A glutamate, flanked by leucines, stands out from the helical surface where this nanobody sits. The target is FliS, a flagellar export chaperone from Enterococcus italicus. All structures and binding outcomes here are predictions from modeling, with nothing measured.

Target sequence: MNYQNAQANYLANQILSASPNRLIELLFENAIKQTKLAEMAVEKQDILAIHTHLIKAQKIVSELQQSLNPEVNPELTNDLEALYEFIYQKLVTANINKESKSIQEAQKLLMELLETWQTIMVQQ

Starting nanobody: QVQLVESGGGLVQAGGSLRLSCAASGSILGKRMMGWYRQAPGKQRELVAAISRDEITYYADSVKGRFTLSRDNAKNTVYLQMNSLKPEDTAVYYCNVILGLEYWGQGTQVTVSS

The two are predicted to dock like this:
């Protein structure tokens, strides 16, 4: 079923038509955005901006972790819980060390998970 | 359709090593994140290691430093090198696609004696 872009333009309609899948997609997209901003901040050696964007990314990944419902699909939940925690720790490491490698790895994992999520949800 | 076949299990003494193999039909290994799971009797299946399409590796805390995950794209195979094995590593080991379909292979038994 195709829930159309026409519904996304209204605040009340977005709230009412926002599915768990759409909310999850937005969380992934925003986490990825924060990692890109953090990466740019590393290139500029802007310590405060690195911290700010990585903390935002960490909070978004925590929201993804909290969105899991083990009663619905425990194996899917266990996989995602392990992977979200792994990504979270890479963001923590990147923030401690102010370095690009862990940011880039977290970003690649988030992008791959988003792509997989979109593929799975289209089949519904 | 995708088929995943595990091999390389066996009986080994604590401190020993084994290398597990996961052979996949088709070209799925280069496109999807792959994982190794294990299930001991009466326990839930748990993810022990995963490798992304960009070769980023994850390890559960219980195996970190002892297990190494790698892949050979030419052979369409993923390997799990298990070193310093402990009796608590005893389980049936499975490979699958992360966030994959619900079907599982037969797995490969790993038994670590004390």
């Amino acid at each position: 079923m195709n829930y159309q872009n026409a519904q996304a333009n209204y605040l009340a309609n977005q709230i009412l038509s926002a599915s768990p899948n759409r909310l999850i997609e937005l969380l992934f997209e925003n986490a990825i955005k924060q990692t890109k901003l953090a990466e740019m901040a590393v290139e500029k050696q802007d310590i405060l901006a690195i911290h700010t964007h990585l903390i935002k990314a960490q909070k978004i990944v925590s929201e993804l972790q909290q969105s899991l419902n083990p009663e619905v699909n425990p194996e899917l939940t266990n996989d995602l819980e392990a992977l979200y925690e792994f990504i979270y720790q890479k963001l923590v490491t990147a923030n401690i060390n102010k370095e690009s490698k862990s940011i880039q790895e977290a970003q690649k994992l988030l992008m791959e998970l988003l792509e997989t999520w979109q593929t799975i949800m289209v089949q519904q | 359709q995708v088929q995943l076949v595990e091999s390389g299990g066996g009986l080994v003494q604590a401190g020993g090593s084994l290398r597990l193999s996961c052979a996949a039909s088709g070209s799925i290994l280069g496109k999807r994140m792959m994982g190794w799971y294990r299930q001991a009797p009466g326990k839930q299946r748990e993810l022990v290691a995963a490798i992304s399409r960009d070769e980023i590796t994850y390890y559960a805390d219980s195996v970190k430093g002892r297990f190494t995950l790698s892949r050979d794209n030419a052979k369409n195979t993923v390997y799990l090198q298990m070193n310093s094995l402990k009796p608590e590593d005893t389980a049936v080991y499975y490979c699958n696609v992360i966030l994959g379909l619900e079907y599982w292979g037969q797995g490969t038994q790993v038994t670590v004696s004390s």

That glutamate is the target's E112. Residues are numbered sequentially along each chain, without an antibody numbering scheme. Each step edits the nanobody and is compared with the parent sequence, the best design so far.

## Step 1: Two asparagines

Q: Binder R32 in CDR1 grazes target E112, while L101 in CDR3 has no lasting contact. What do R32→N and L101→N do?

A: Predicted affinity increases, and both edits are kept. N32 still grazes E112, and N101 brushes target D79. A polar side chain may suit that acidic neighbor better than leucine, but neither edit is isolated.

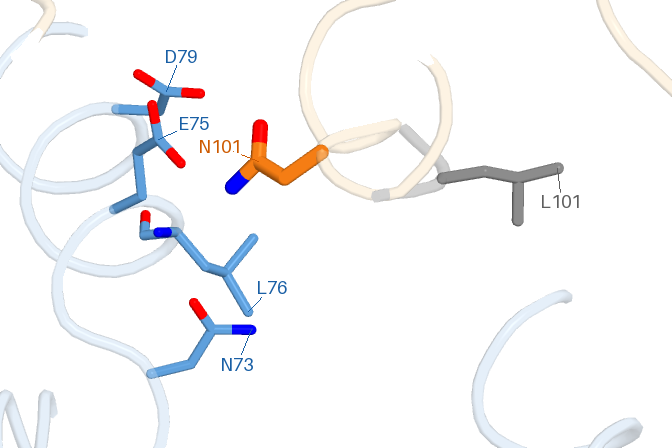
L101→N near target E75, L76 and D79, old binder laid onto the new pose, with the old side chain gray, the new orange and target residues blue. The close-ups each come from a single predicted structure, whose polar contacts are dashed; some don't hold up in repeat predictions, and the text doesn't count them.

## Step 2: Arginine and glutamine

Q: Binder M33 in CDR1 rests against target L83 and E112, with a backbone hydrogen bond to E112. D54 in CDR2 lies against target K108, near the like-charged E112. What about M33→R with D54→Q?

A: Predicted affinity falls sharply, and the model cannot place the binder reliably. Arginine may bring unwelcome charge to L83, while glutamine gives up any attraction to K108.

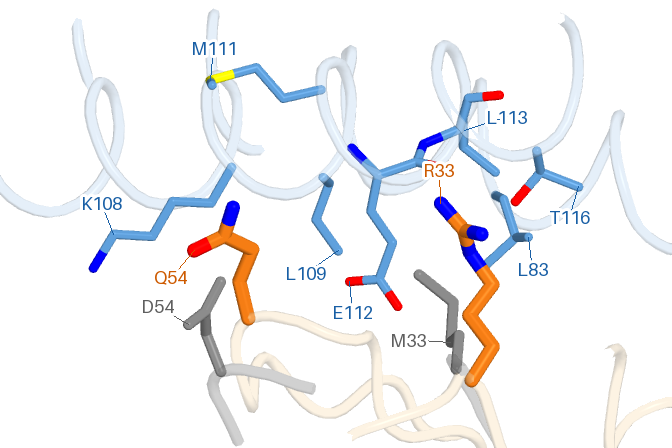
M33→R and D54→Q on the parent's pose, near target L83, K108 and E112.

## Step 3: Isoleucine and serine

Q: Binder M33 spans target L83 and E112, and N101 brushes target D79. How do M33→I and N101→S fare?

A: The variant scores far below the parent sequence, with no dependable pose. Isoleucine is hydrophobic too, but its shorter, branched shape may lack methionine's reach.

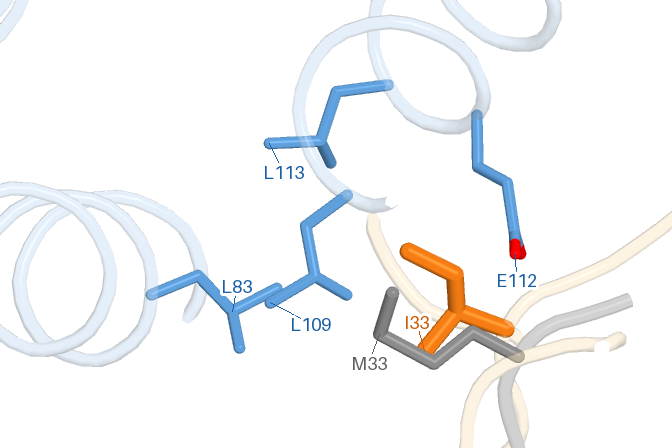
M33→I near target L83, L109, E112 and L113.

## Step 4: Across CDR1 and CDR3

Q: Binder K31 in CDR1 and G100 and E102 in CDR3 have no stable contacts. What follows from K31→E, G100→F and E102→G?

A: This is expected to be a stronger binder and becomes the parent sequence. F100 settles against target T116, while E31 and G102 stay clear. The ring may add buried surface, though any of the three edits could contribute.

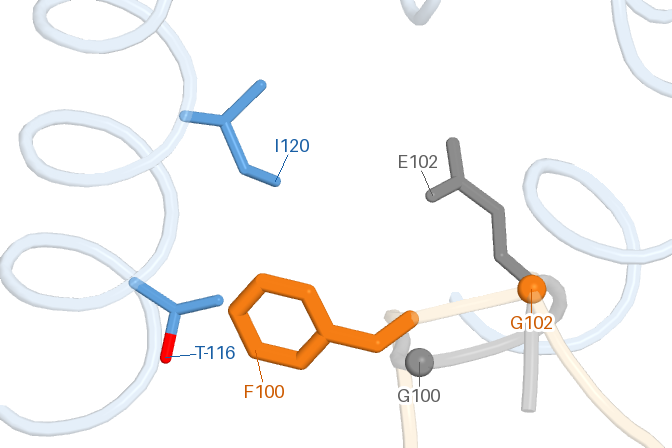
G100→F and E102→G, with target T116 and I120.

## Step 5: Same charges, different shapes

Q: Binder R53 in CDR2 lies against target E112, hydrogen-bonds to it through the backbone, and forms salt bridges with E112 and E115. Binder E55 makes no regular contact. What do R53→K and E55→D do?

A: Predicted affinity decreases. K53 keeps everything except the E112 salt bridge, and D55 stays clear. Arginine's broad charged tip may serve neighboring glutamates better than lysine's in this pose.

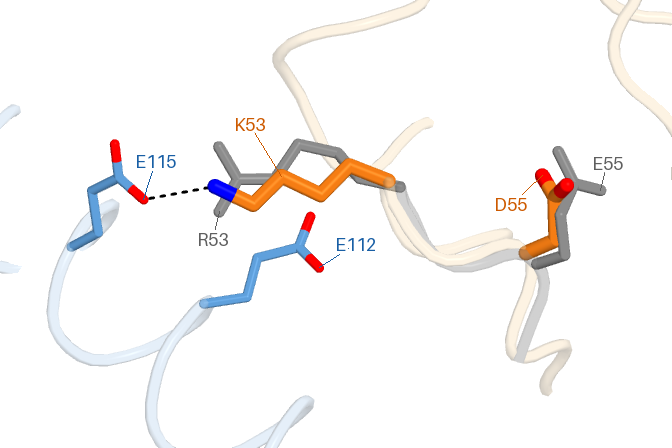
R53→K and E55→D, with target E112 and E115.

## Step 6: Within CDR1

Q: Neither G30 nor M34 of the binder consistently touches the target. What happens with G30→S and M34→I?

A: The pair is favored by the calculation and carried forward. S30 and I34 also stay off the target, so contacts do not explain the gain. They might steady the loop that presents M33.

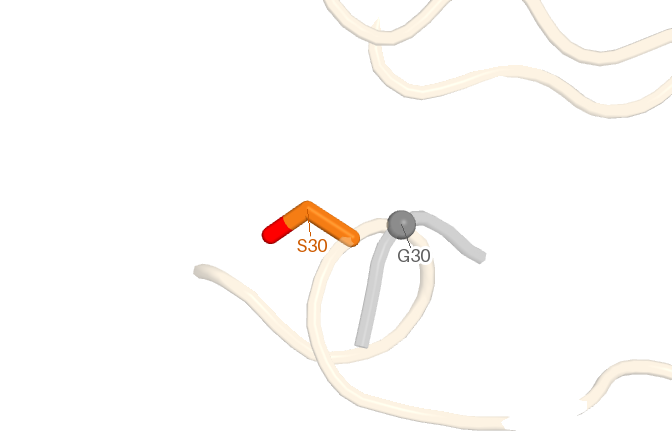
G30→S, with no target residue close enough to draw.

## Step 7: Valine and tyrosine

Q: In CDR2, binder D54 meets target K108, and I56 nestles among target F86, E105, K108 and L109. How do D54→V and I56→Y compare?

A: Predicted affinity drops steeply, and the binder's placement becomes uncertain. Tyrosine may crowd the space isoleucine fills, and valine offers K108 no opposing charge.

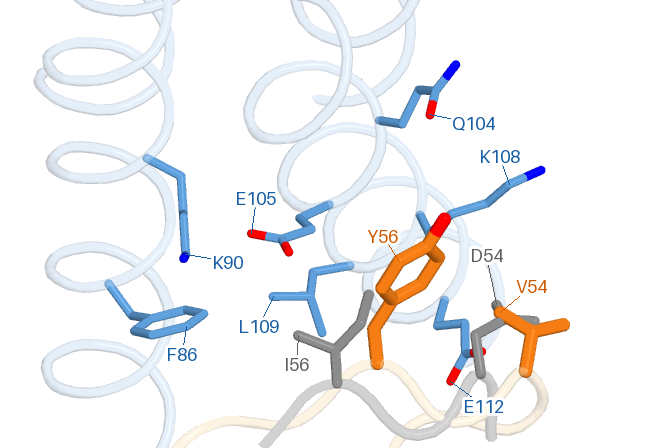
I56→Y and D54→V near target F86, E105, K108 and L109.

## Step 8: Two tyrosines

Q: Binder R53 holds target E112 and now forms a salt bridge only with E115, while binder T57 skims target F86. What about R53→Y and T57→Y?

A: The calculation strongly disfavors them and finds no trustworthy pose. Tyrosine cannot supply a salt bridge to E115, a plausible cost, though added bulk at 57 may also matter.

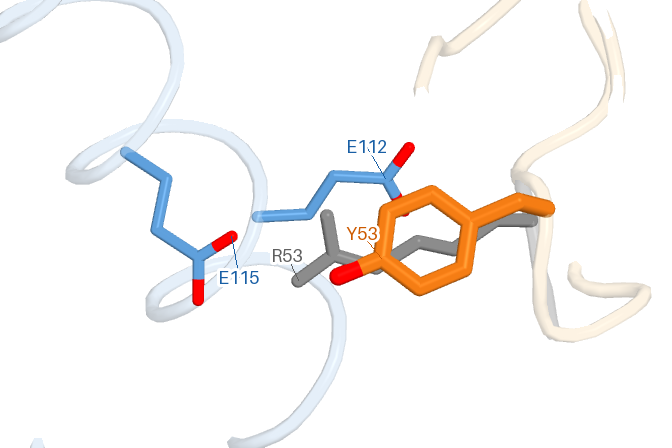
R53→Y on the parent's pose, beside target E112 and E115.

## Step 9: Leucine, glutamate and asparagine

Q: Binder M33 contacts target L83 and E112, D54 contacts target K108, and Y58 in CDR2 leans on target F86. What do M33→L, D54→E and Y58→N yield?

A: A much weaker binder is expected, and no pose is convincing. Asparagine removes an aromatic partner for F86, leucine changes the fit at L83, and glutamate might bring its charge nearer E112. Their effects cannot be separated.

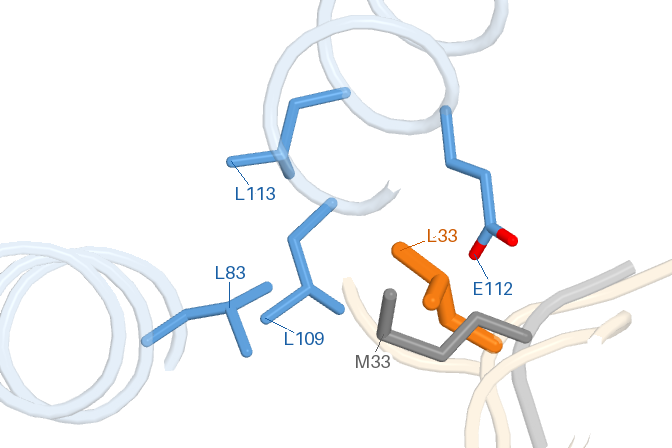
M33→L near target L83, L109, E112 and L113.

## Step 10: Leucine, glycine and threonine

Q: Binder N32 grazes target E112, D54 meets target K108, and I56 sits by target F86 and L109. How do N32→L, D54→G and I56→T fare?

A: They score far below the parent sequence, without a reliable pose. Threonine probably covers the hydrophobic patch less well, and glycine leaves no side chain for K108.

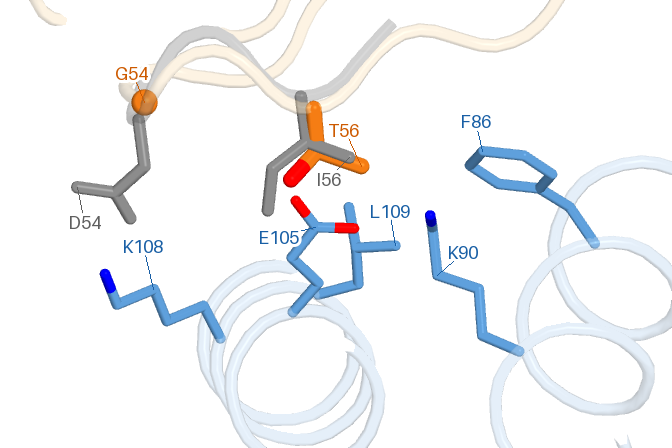
I56→T and D54→G on the parent's pose, near target F86, K108 and L109.

## Step 11: Three CDR1 positions

Q: Binder S30 lies off the target, N32 grazes target E112, and M33 spans target L83 and E112. What comes of S30→I, N32→G and M33→I?

A: Predicted affinity falls a long way, and the pose shifts. I30 stays clear, G32 brushes target E112 and T116, and I33 touches E112 and L113 but loses L83 and the backbone hydrogen bond. Binder I56 leaves target F86. Binder I98, L99 and F100 gain target L83, L113 and Q123 respectively, apparently without compensating.

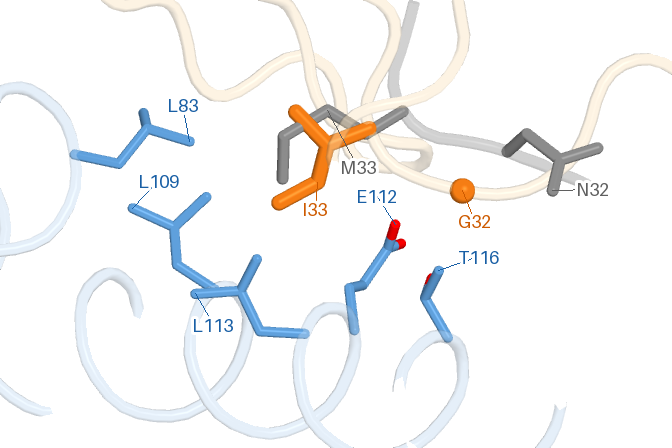
M33→I and N32→G near target L83, E112, L113 and T116.

## Step 12: Phenylalanine and glycine

Q: Binder S52 in CDR2 lightly touches target L109 and E112, and R53 engages E112 and E115. What do S52→F and R53→G do?

A: Predicted affinity decreases greatly, leaving the pose unresolved. Glycine removes the positive charge, and phenylalanine may not fit where serine did.

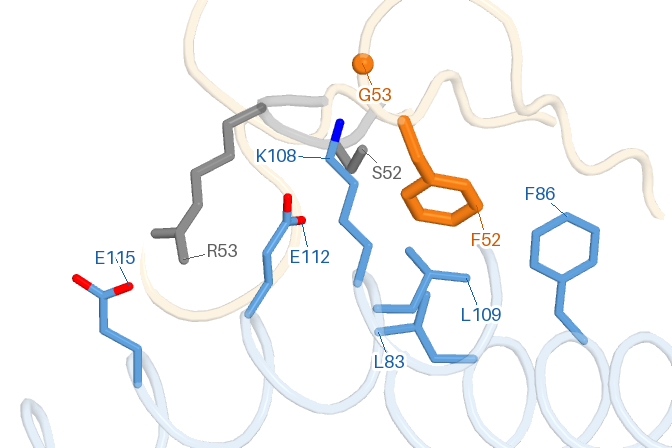
S52→F and R53→G near target L109, E112 and E115.

## Step 13: Tyrosine and tryptophan

Q: Binder R53 pairs with target E115, and Y58 rests on target F86. What about R53→Y with Y58→W?

A: The variant is heavily disfavored by the calculation and has no credible placement. Sharing R53→Y with step 8 makes the lost charge a suspect, though tryptophan's size could also hurt.

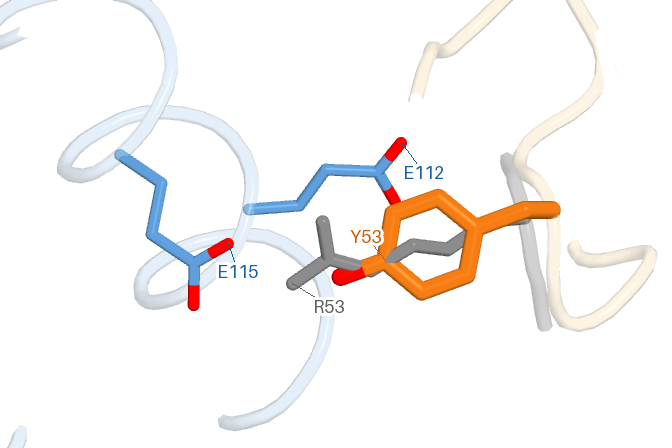
R53→Y laid onto the parent's pose, with target E112 and E115.

## Step 14: Lysine and aspartate revisited

Q: Binder R53 contacts target E112 and E115, and E55 remains free. How do R53→K and E55→D fare in the current parent sequence?

A: Predicted affinity is about unchanged, and the parent sequence stays. K53 reproduces arginine's contacts, and D55 adds none. Unlike in step 5, there is no E112 salt bridge to lose, which may explain the difference.

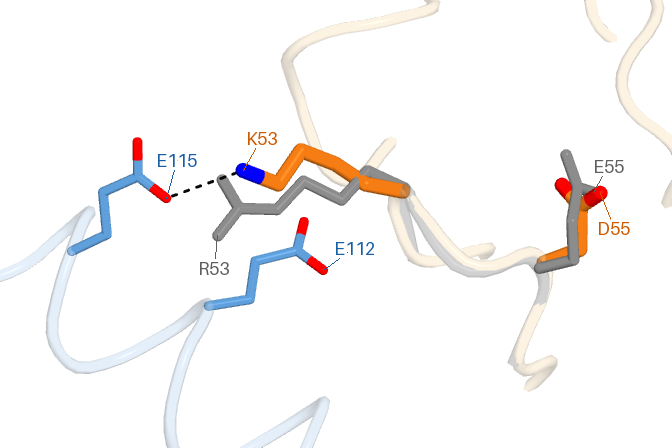
R53→K and E55→D by target E112 and E115, old binder laid onto the new pose.

## Step 15: Isoleucine, arginine and serine

Q: Binder M33 spans target L83 and E112, while F100 and N101 now lack persistent contacts. What do M33→I, F100→R and N101→S bring?

A: This is expected to be a far weaker binder, in a shifted pose. I33 again trades target L83 and the backbone hydrogen bond for L113. R100 skims target L76, and S101 skims N73 and L76. Binder S52 and D54 gain hydrogen bonds to target E112, and binder Y58 reaches L83, but binder I56 loses L109. The resemblance to step 11 suggests that M33 helps position the binder.

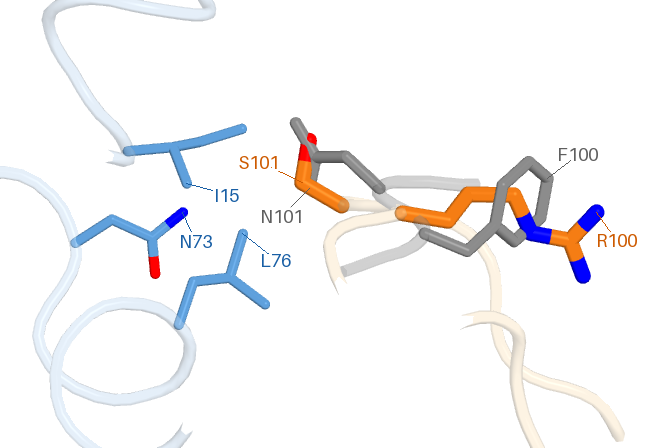
F100→R and N101→S near target I15, N73 and L76.

## Step 16: Arginine and aspartate

Q: Binder N32 grazes target E112, and E55 has no regular partner. What happens with N32→R and E55→D?

A: The variant scores about level with the parent sequence and is not adopted. R32 only brushes target E112 and T119, and D55 stays clear, suggesting that both positions are peripheral.

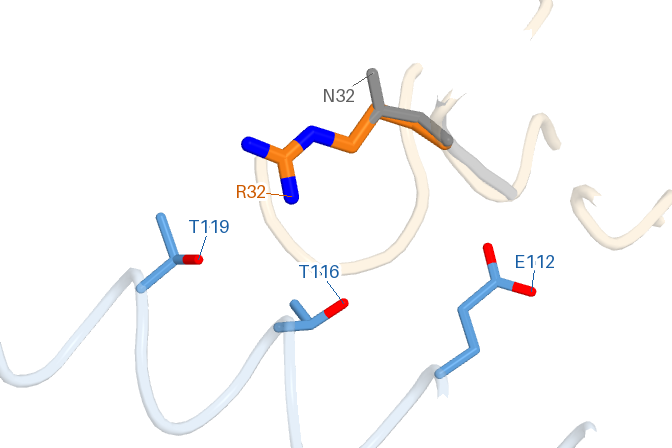
N32→R near target E112, T116 and T119.

## What this target wants

The best design comes from step 6 and scores far above the start, with a confidently modeled interface. It carries G30→S, K31→E, R32→N, M34→I, G100→F, L101→N and E102→G.

Final nanobody: QVQLVESGGGLVQAGGSLRLSCAASGSILSENMIGWYRQAPGKQRELVAAISRDEITYYADSVKGRFTLSRDNAKNTVYLQMNSLKPEDTAVYYCNVILFNGYWGQGTQVTVSS

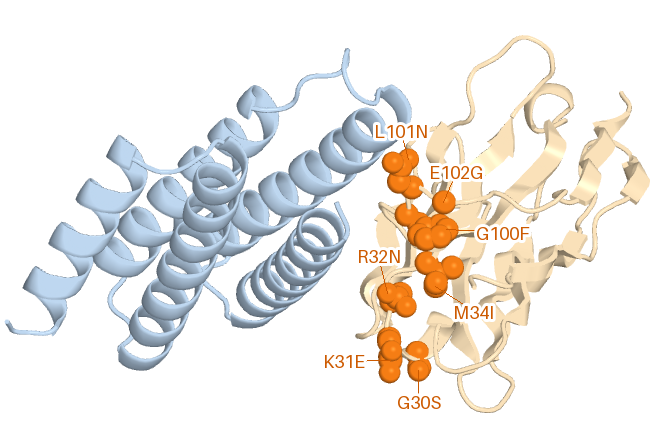
The final complex, target pale blue and binder pale orange, with changed side chains as orange spheres.

The predictions favor methionine at binder position 33, reaching target L83 while its backbone bonds to E112. They favor a positive charge at 53 for target E115, with arginine matching or beating lysine. Binder D54 lies against target K108, compact hydrophobic I56 covers target F86 and L109, and aromatic Y58 also meets F86.

Binder positions left unedited complete the interface. Y37 hydrogen-bonds to target D79, L47 rests against it, R45 forms a salt bridge with target E75, and L99 contacts target L80 and T116.

The calculation disfavors every variant that replaces M33, D54, I56 or Y58, or removes the charge at 53, although those edits always come with others. The predicted gains come from leaving that core intact and editing the CDR1 and CDR3 positions around it.